Antibody recognition of a Rhodobacterales thioesterase domain-containing protein

An aspartate on a loop near the start of the target chain marked this site, its carboxylate held by arginine and serine side chains of an antibody Fv. The target was a thioesterase domain-containing protein from Rhodobacterales. Every structure and binding outcome described here was computed, not measured.

Target sequence: MKDTAPTPPDDSWHPVEDGGFIHHVGPIWYRETEGHPQRIGFRAADHHRNLNGVVQGGMLMTLADRGLGRIARRCHGGNPVATVNFSYDFLGAARIGRFVEVRPRIVRETGSLIWMVGEILADGELIGRAHGIWKKLKRKPET

Starting Fv: VH: QVQLVQSGAEVKKPGSSVKVSCKASGGSLKYSTMHWVRQAPGQGLEWIGRIRFYSGSTNYNQKFKGRATITADKSTSTAYMELSSLRSEDTAVYYCARSILEGDIETYYWGQGTLVTVSS VL: QIQLTQSPSSLSASVGDRVTITCSASSSVYNLYWYQQKPGKAPKAWIYYIKSLYSGVPSRFSGSGSGTDYTLTISSLQPEDFATYYCQQHNPEGTTFGGGTKVEIK

Predicted starting complex, target first:
Amino acid sequence: MKDTAPTPPDDSWHPVEDGGFIHHVGPIWYRETEGHPQRIGFRAADHHRNLNGVVQGGMLMTLADRGLGRIARRCHGGNPVATVNFSYDFLGAARIGRFVEVRPRIVRETGSLIWMVGEILADGELIGRAHGIWKKLKRKPET
Amino acid sequence: QVQLVQSGAEVKKPGSSVKVSCKASGGSLKYSTMHWVRQAPGQGLEWIGRIRFYSGSTNYNQKFKGRATITADKSTSTAYMELSSLRSEDTAVYYCARSILEGDIETYYWGQGTLVTVSS
Amino acid sequence: QIQLTQSPSSLSASVGDRVTITCSASSSVYNLYWYQQKPGKAPKAWIYYIKSLYSGVPSRFSGSGSGTDYTLTISSLQPEDFATYYCQQHNPEGTTFGGGTKVEIK
Repeated sequence: MKDTAPTPPDDSWHPVEDGGFIHHVGPIWYRETEGHPQRIGFRAADHHRNLNGVVQGGMLMTLADRGLGRIARRCHGGNPVATVNFSYDFLGAARIGRFVEVRPRIVRETGSLIWMVGEILADGELIGRAHGIWKKLKRKPET
Repeated sequence: QVQLVQSGAEVKKPGSSVKVSCKASGGSLKYSTMHWVRQAPGQGLEWIGRIRFYSGSTNYNQKFKGRATITADKSTSTAYMELSSLRSEDTAVYYCARSILEGDIETYYWGQGTLVTVSS
Repeated sequence: QIQLTQSPSSLSASVGDRVTITCSASSSVYNLYWYQQKPGKAPKAWIYYIKSLYSGVPSRFSGSGSGTDYTLTISSLQPEDFATYYCQQHNPEGTTFGGGTKVEIK
């Protein structure tokens, strides 16, 4: 039987080994980038569908939160951050079979806060916009 | 835990070929990327190429194009690097390195290295 | 392909010294990594994404830089820090390493 597991659009995408909720709803991929923050995405599959047969809105929000939060954590040197605010505007549906990605951008960073925005695209078509604020947390002294 | 075990040291004559194996265990191997890097005695690290397990897609340092062939066997979680038309300059320790993005951290896990000596 | 040029190729230093190593890229990079390698051992991941320390890496190490110019700094050199340090970058065309900087005991 041919493997029909979700695949990224091309070789620039790498799998994310993530636990918990993300593992359950994935797989999720990240894109190696030059000149912009890393992007994260997923191939829309049957397990993502809502009752209308398109990607569940919560999954789109999950991708955006994870993608923006990932870049916020990098601003804090890989140390923990917490979501203070997150908003998502649904501009279009994502059909099963499309590759959905978030393209994050840093708006502002202070000593304690990071403002992020992002666009969500399905096969290059804008389907959503997100923004949020992350708070920098103390470095965890764990090995 | 992630482990990479490479095949043993080899002594080769100029003009021949060598094939080094790298068996991976631990972590999610299906979506891994395996890199090959060499280090000649007293020299720095030199990237040879990589293969993505999930697609079989390869990419090579231009210096090795035409001489290096990287393959993988998903069923045994093993990657291979074959270098042909060997010269004395190819004497080096050959490393495999598996890149894994664990949460937000990209980590390279390295094999123990395989010494390949090319001498007449 | 992006070339990474490290400087110096080697240096001698005493315990307690401040050490700075540079890595220059032939064009802008976004992701730059540092590795530590001791003789006879495989490289160890040390710094990711320019300035982030891997778990277990001492806080006396720091990374900085942007665009084409990057540094690794050791604020107070310790006996276990004598090693060779490599910078690395990834992009869709492949992976590149710097030539290495050997830090030796004076």

Residues are numbered sequentially along each chain, not by an antibody scheme. Antibody residues carry the prefix VH or VL, and unprefixed residues belong to the target.

In the starting model, that aspartate, Asp11, met CDR-H2. CDR-H3 paired its backbone with Glu17 and set VH Asp104 against the helical arginines Arg66, Arg70 and Arg73. The VL loops covered Glu32, the loop around His36 and, back on the helix, Arg74. Each step made one or two swaps in the current lead, the best design to that point, and was judged against it.

Step 1. The VH Leu101Phe variant looked, in prediction, like a worse binder than the starting design. This CDR-H3 leucine had rested against Val16, Tyr30 and Arg70 while its backbone hydrogen-bonded to that of Glu17. Phenylalanine is also hydrophobic, but larger and more rigid, and it may have fitted poorly with the rest of the antibody as it then stood. The variant gave no reliable pose in which to check this, and the leucine stayed.

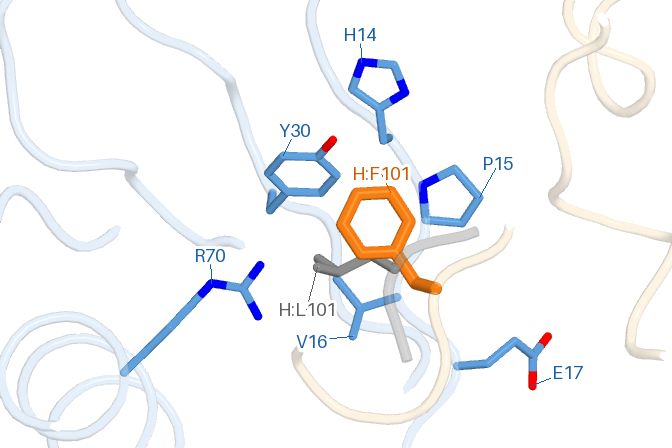
VH Leu101Phe, with the old side chain in gray, the new one in orange and target residues, including Val16, Glu17, Tyr30 and Arg70, in blue. The close-ups each come from a single predicted structure, whose polar contacts are dashed; the discussion ignores those that don't recur across predictions.

Step 2. Modeling suggested that, upon VH Arg52Leu, the binder lost much of its affinity. From CDR-H2, the arginine had formed a salt bridge with Asp11, hydrogen-bonded to its backbone, and both packed against and hydrogen-bonded to His14. The variant could not be placed with confidence, but leucine offers neither a charge nor a side-chain donor, which probably accounted for the loss. The swap was dropped.

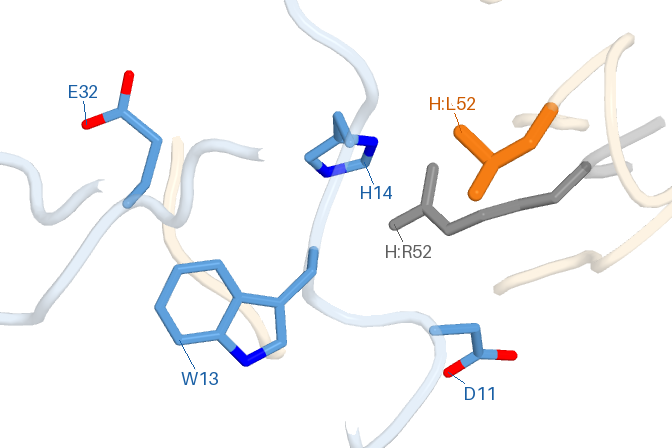
VH Arg52Leu beside target Asp11, Trp13, His14 and Glu32.

Step 3. As a result of VH Ser28Arg and VH Arg50Gly together, predicted affinity fell sharply. The serine, in CDR-H1, had only grazed Glu17, whereas the CDR-H2 arginine had formed a salt bridge with Asp11. Loss of that bridge was a plausible cause, but with both swaps made at once and no dependable structure, neither could be singled out. Both were discarded.

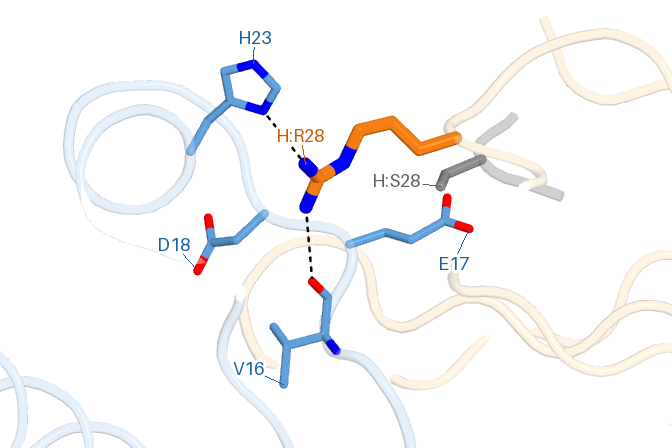
VH Ser28Arg near target Val16, Glu17, Asp18 and His23.

Step 4. The VH Ser57Met variant was predicted to bind far less well than the current lead. This CDR-H2 serine had hydrogen-bonded to Asp11. Methionine lacks the hydroxyl and is much longer, so it may have both removed the bond and crowded the polar cluster around the aspartate. Its own contacts remained uncertain, and the serine was retained.

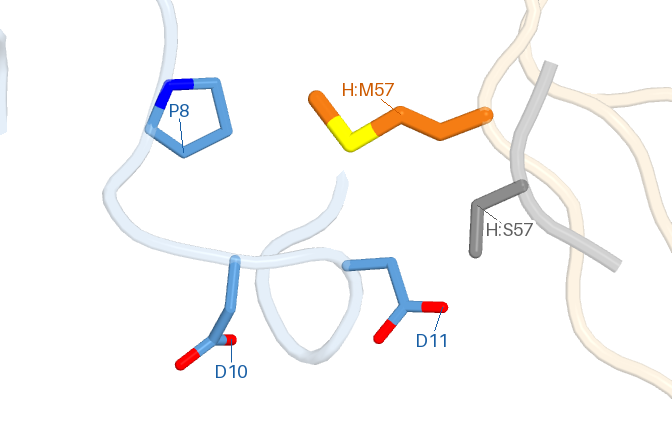
VH Ser57Met with target Pro8, Asp10 and Asp11.

Step 5. Upon VL Tyr30Arg, modeling pointed to a large loss of affinity. The CDR-L1 tyrosine had lain against His36, Pro37 and Arg74, a surface well suited to a flat aromatic ring. No trustworthy pose emerged for the variant, though giving up the ring while bringing a positive charge near Arg74 could explain the result. The tyrosine stayed.

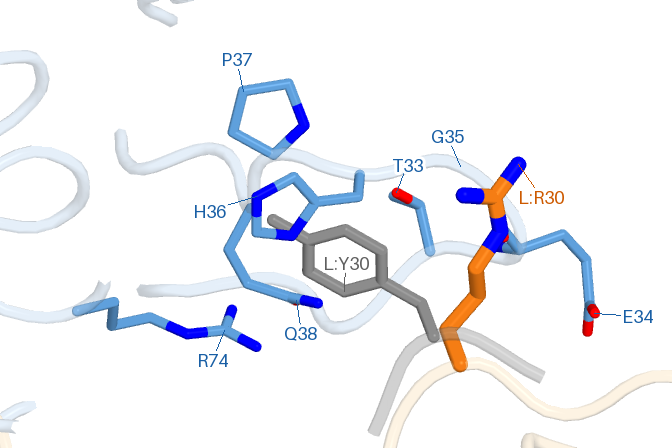
VL Tyr30Arg beside target His36, Pro37, Gln38 and Arg74.

Step 6. With VL Asn31Lys, computed affinity decreased steeply. The asparagine, next along CDR-L1, had hydrogen-bonded to Arg74. A lysine side chain cannot accept such a bond and would be expected to repel the arginine, although the variant's placement was too uncertain to confirm this. The swap was set aside.

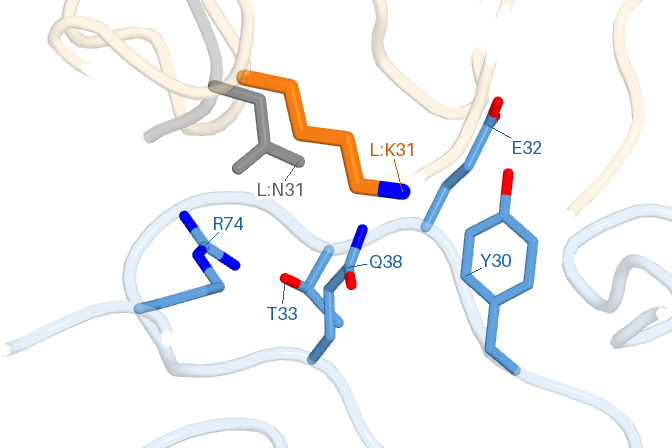
VL Asn31Lys, laid onto the earlier design's pose, with target Glu32, Thr33, Gln38 and Arg74.

Step 7. The VH Ser28Phe variant looked, by computation, like a far worse binder than the current lead. The serine had made only glancing contact with Glu17, and the variant had no convincing pose, so the contacts did not explain a loss this large. The result did caution against blaming step 3 wholly on the missing salt bridge, since this position had changed there too. The starting design remained the lead.

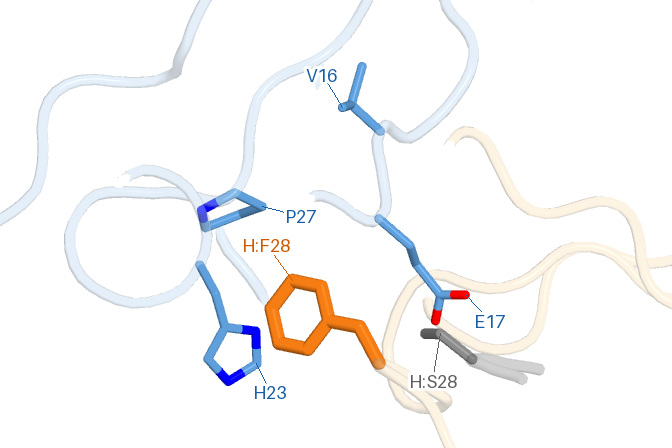
VH Ser28Phe near target Val16, Glu17, His23 and Pro27.

Step 8. Modeling suggested that, upon VL Glu93Tyr, the binder gained affinity. The CDR-L3 glutamate had made no lasting contact with the target, whereas the tyrosine lay against Glu34. The gain probably reflected this added packing, perhaps helped by the removal of a negative charge near an acidic loop. Although VL Tyr49 lost its hydrogen bond to Gln38, the variant became the current lead.

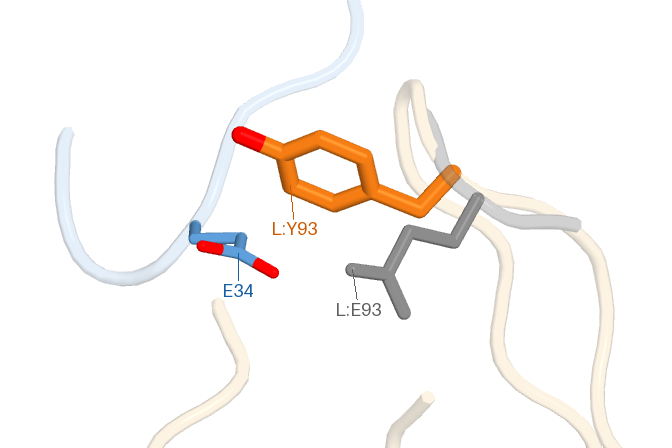
VL Glu93Tyr beside target Glu34.

Step 9. After VL Asn31Tyr, predicted affinity held about level. The ring packed against Arg74 in place of the asparagine's hydrogen bond. Elsewhere, the VH Asp104 backbone bonded to Arg74, VH Ile105 reached Gly78, and VL Tyr48 bonded to the Gly77 backbone. In exchange, VH Leu101 left Val16, and hydrogen bonds from VH Glu106 to Tyr30 and from VL Ser52 to Gly77 disappeared. Gains and losses seemed to cancel, and the swap was not carried forward.

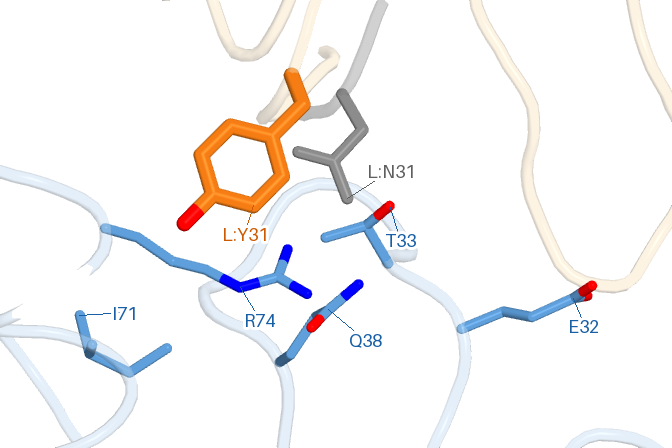
VL Asn31Tyr with target Glu32, Gln38, Ile71 and Arg74.

Step 10. The variant combining VH Glu102Pro and VL Pro92Leu was predicted to be a far worse binder than the current lead. The CDR-H3 glutamate had packed against Glu17, and the CDR-L3 proline against Ser12 and Glu32. Proline restricts the backbone, so adding one or removing one could have reshaped either loop. No reliable pose was obtained, the two effects could not be separated, and neither swap was kept.

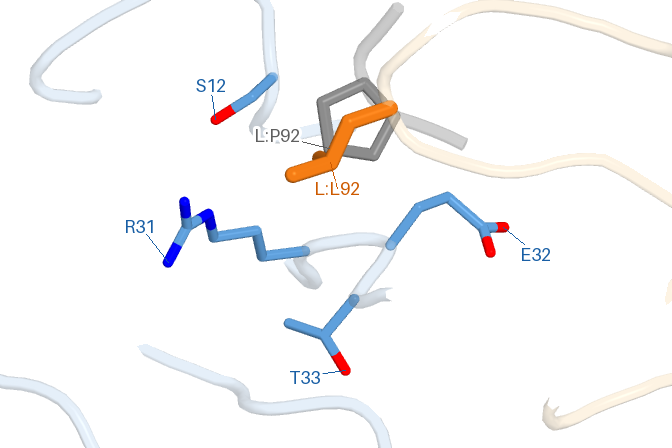
VL Pro92Leu with target Ser12, Arg31, Glu32 and Thr33.

Step 11. Upon VH Leu101Phe and VH Glu102Arg together, the binder gained affinity in the model. The phenylalanine kept the leucine's packing against Val16 and Tyr30 and its backbone bond to Glu17, and it also reached His14. The arginine still lay against Glu17 but now formed a salt bridge with it, replacing a like charge with an opposite one. VH Tyr31 gained contact with Val16, and the backbones of VH Gly103 and VH Asp104 bonded to Tyr30 and Arg70 respectively, while VH Glu106 lost its bond to Tyr30. Because phenylalanine alone had fared worse in step 1, the arginine may have supplied the gain or helped the ring settle. It was never tried alone, however, and the lead had changed since then. The pair was carried forward together.

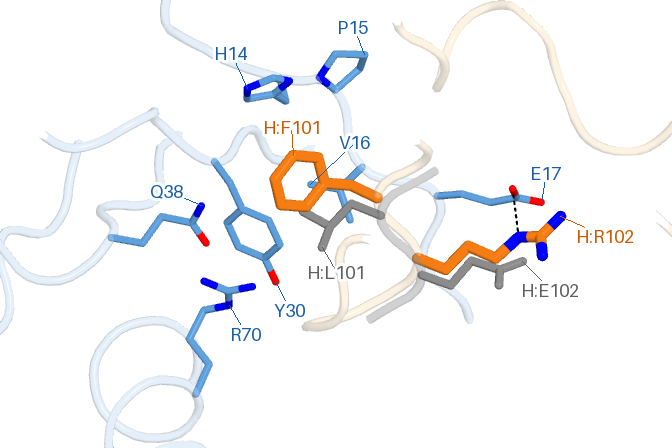
VH Leu101Phe and VH Glu102Arg with target His14, Val16, Glu17, Tyr30 and Arg70.

Step 12. As a result of VH Tyr31Asp and VH Arg102Lys, predicted affinity dropped greatly. The CDR-H1 tyrosine had covered Pro15, Val16 and Glu17. The aspartate made a backbone hydrogen bond to His14 but packed only against Glu17, bringing like charges together. The lysine, although still positive, kept no steady hold on the target. VH Lys30 and VH Ile105 found new packing, but the salt bridges from VH Arg50 to Asp11 and from VH Arg52 to Glu32 broke, VH Phe101 left His14, and VH Glu106 approached the like-charged Glu32. Either swap could have spoiled the fit around Glu17, and both were rejected.

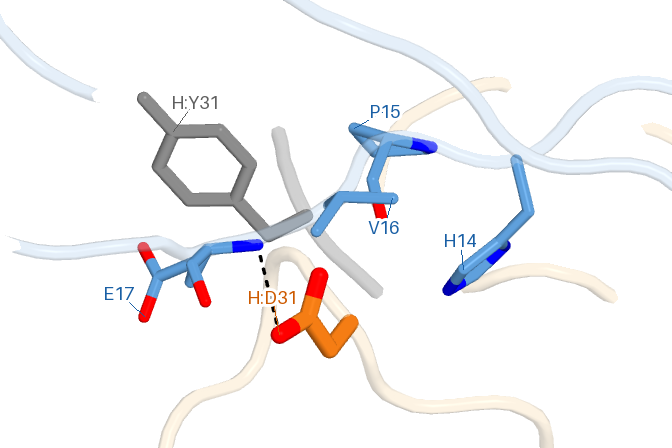
VH Tyr31Asp beside target His14, Pro15, Val16 and Glu17.

Step 13. The VL Pro92His variant looked like a worse binder than the current lead when modeled. Proline had nestled against Ser12, Glu32 and Glu34. Histidine kept the Ser12 contact, packed against and hydrogen-bonded to Arg31, and bonded to the Glu32 backbone, while VL Ile2 and VL Ser27 picked up Glu34. However, VH Arg52 lost its salt bridge with Glu32, VH Phe101 left Tyr30, and the VH Gly103 backbone switched from Tyr30 to Arg70. The new local bonds apparently did not repay the disturbance to VH, and the proline stayed.

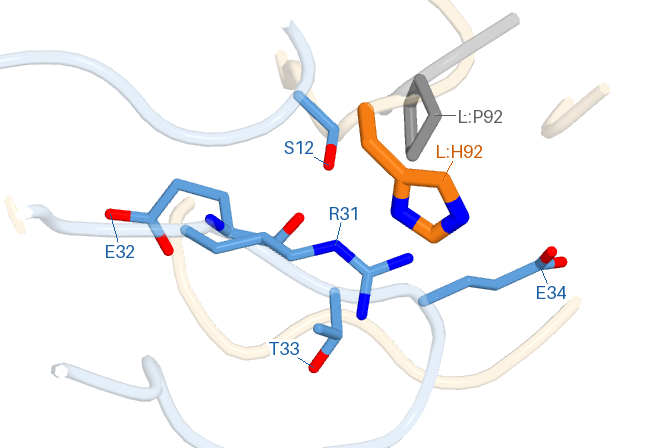
VL Pro92His with target Ser12, Arg31, Glu32 and Glu34.

Step 14. Modeling suggested that, upon VL Asn31Asp, the binder gained affinity. In the current lead, the asparagine only brushed Glu32, Thr33, Gln38 and Arg74. Aspartate, almost identical in size, formed a salt bridge with Arg74, while VL Tyr49 gave up its hydrogen bond to that residue. Charge offered the simplest reading of this position, where a positive side chain had done far worse, a neutral one about the same and a negative one better. The swap was kept.

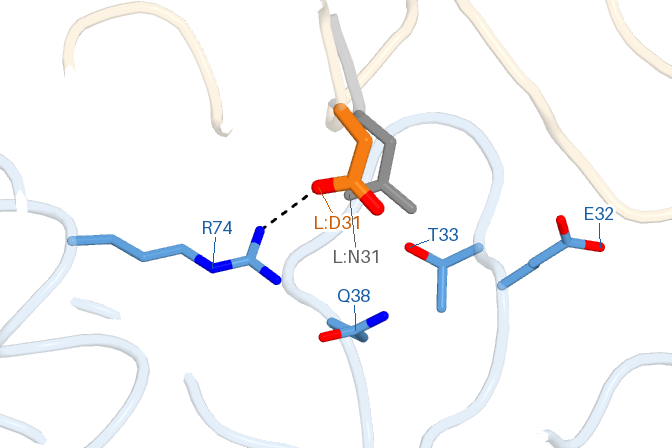
VL Asn31Asp with target Glu32, Thr33, Gln38 and Arg74.

The best design overall carried VH Leu101Phe, VH Glu102Arg, VL Asn31Asp and VL Glu93Tyr. It was predicted to bind far better than the start, and its interface was modeled with confidence.

Final Fv: VH: QVQLVQSGAEVKKPGSSVKVSCKASGGSLKYSTMHWVRQAPGQGLEWIGRIRFYSGSTNYNQKFKGRATITADKSTSTAYMELSSLRSEDTAVYYCARSIFRGDIETYYWGQGTLVTVSS VL: QIQLTQSPSSLSASVGDRVTITCSASSSVYDLYWYQQKPGKAPKAWIYYIKSLYSGVPSRFSGSGSGTDYTLTISSLQPEDFATYYCQQHNPYGTTFGGGTKVEIK

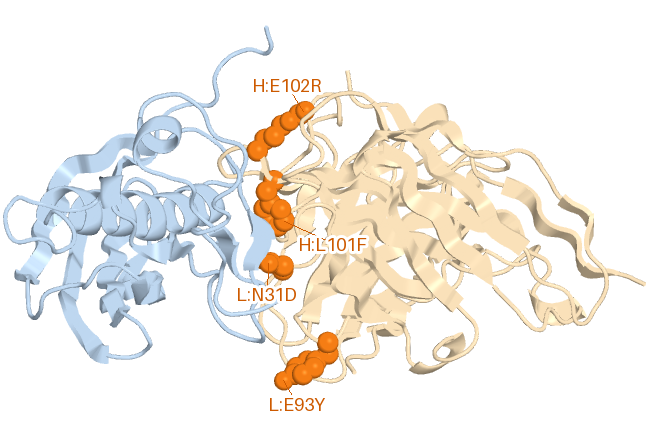
The whole final complex, with the target in pale blue, the binder in pale orange and the side chains that differ from the start as orange spheres.

The predictions favored a binder that answered each charged patch in turn. Asp11 called for the arginines at VH 50 and 52 and the small hydroxyl of VH Ser57. Glu17 paired with the CDR-H3 backbone and suited an arginine at VH 102, which was favored in company with phenylalanine at VH 101. The basic helix took carboxylates: VL Asp31 for Arg74, and VH Asp104, which was never varied, for Arg66, Arg70 and Arg73. Around these charges the models favored aromatic packing, with VH Tyr31 and VH Phe101 over the stretch from His14 to Glu17, VL Tyr30 on His36 and Pro37, and VL Tyr93 on Glu34.

The predictions argued against nonpolar replacements for the partners of Asp11, acidic side chains facing Glu17, and basic ones in CDR-L1 near Arg74. They also favored keeping a small serine at VH 28, despite its scant contact, and proline at VL 92, even over a residue that offered new hydrogen bonds.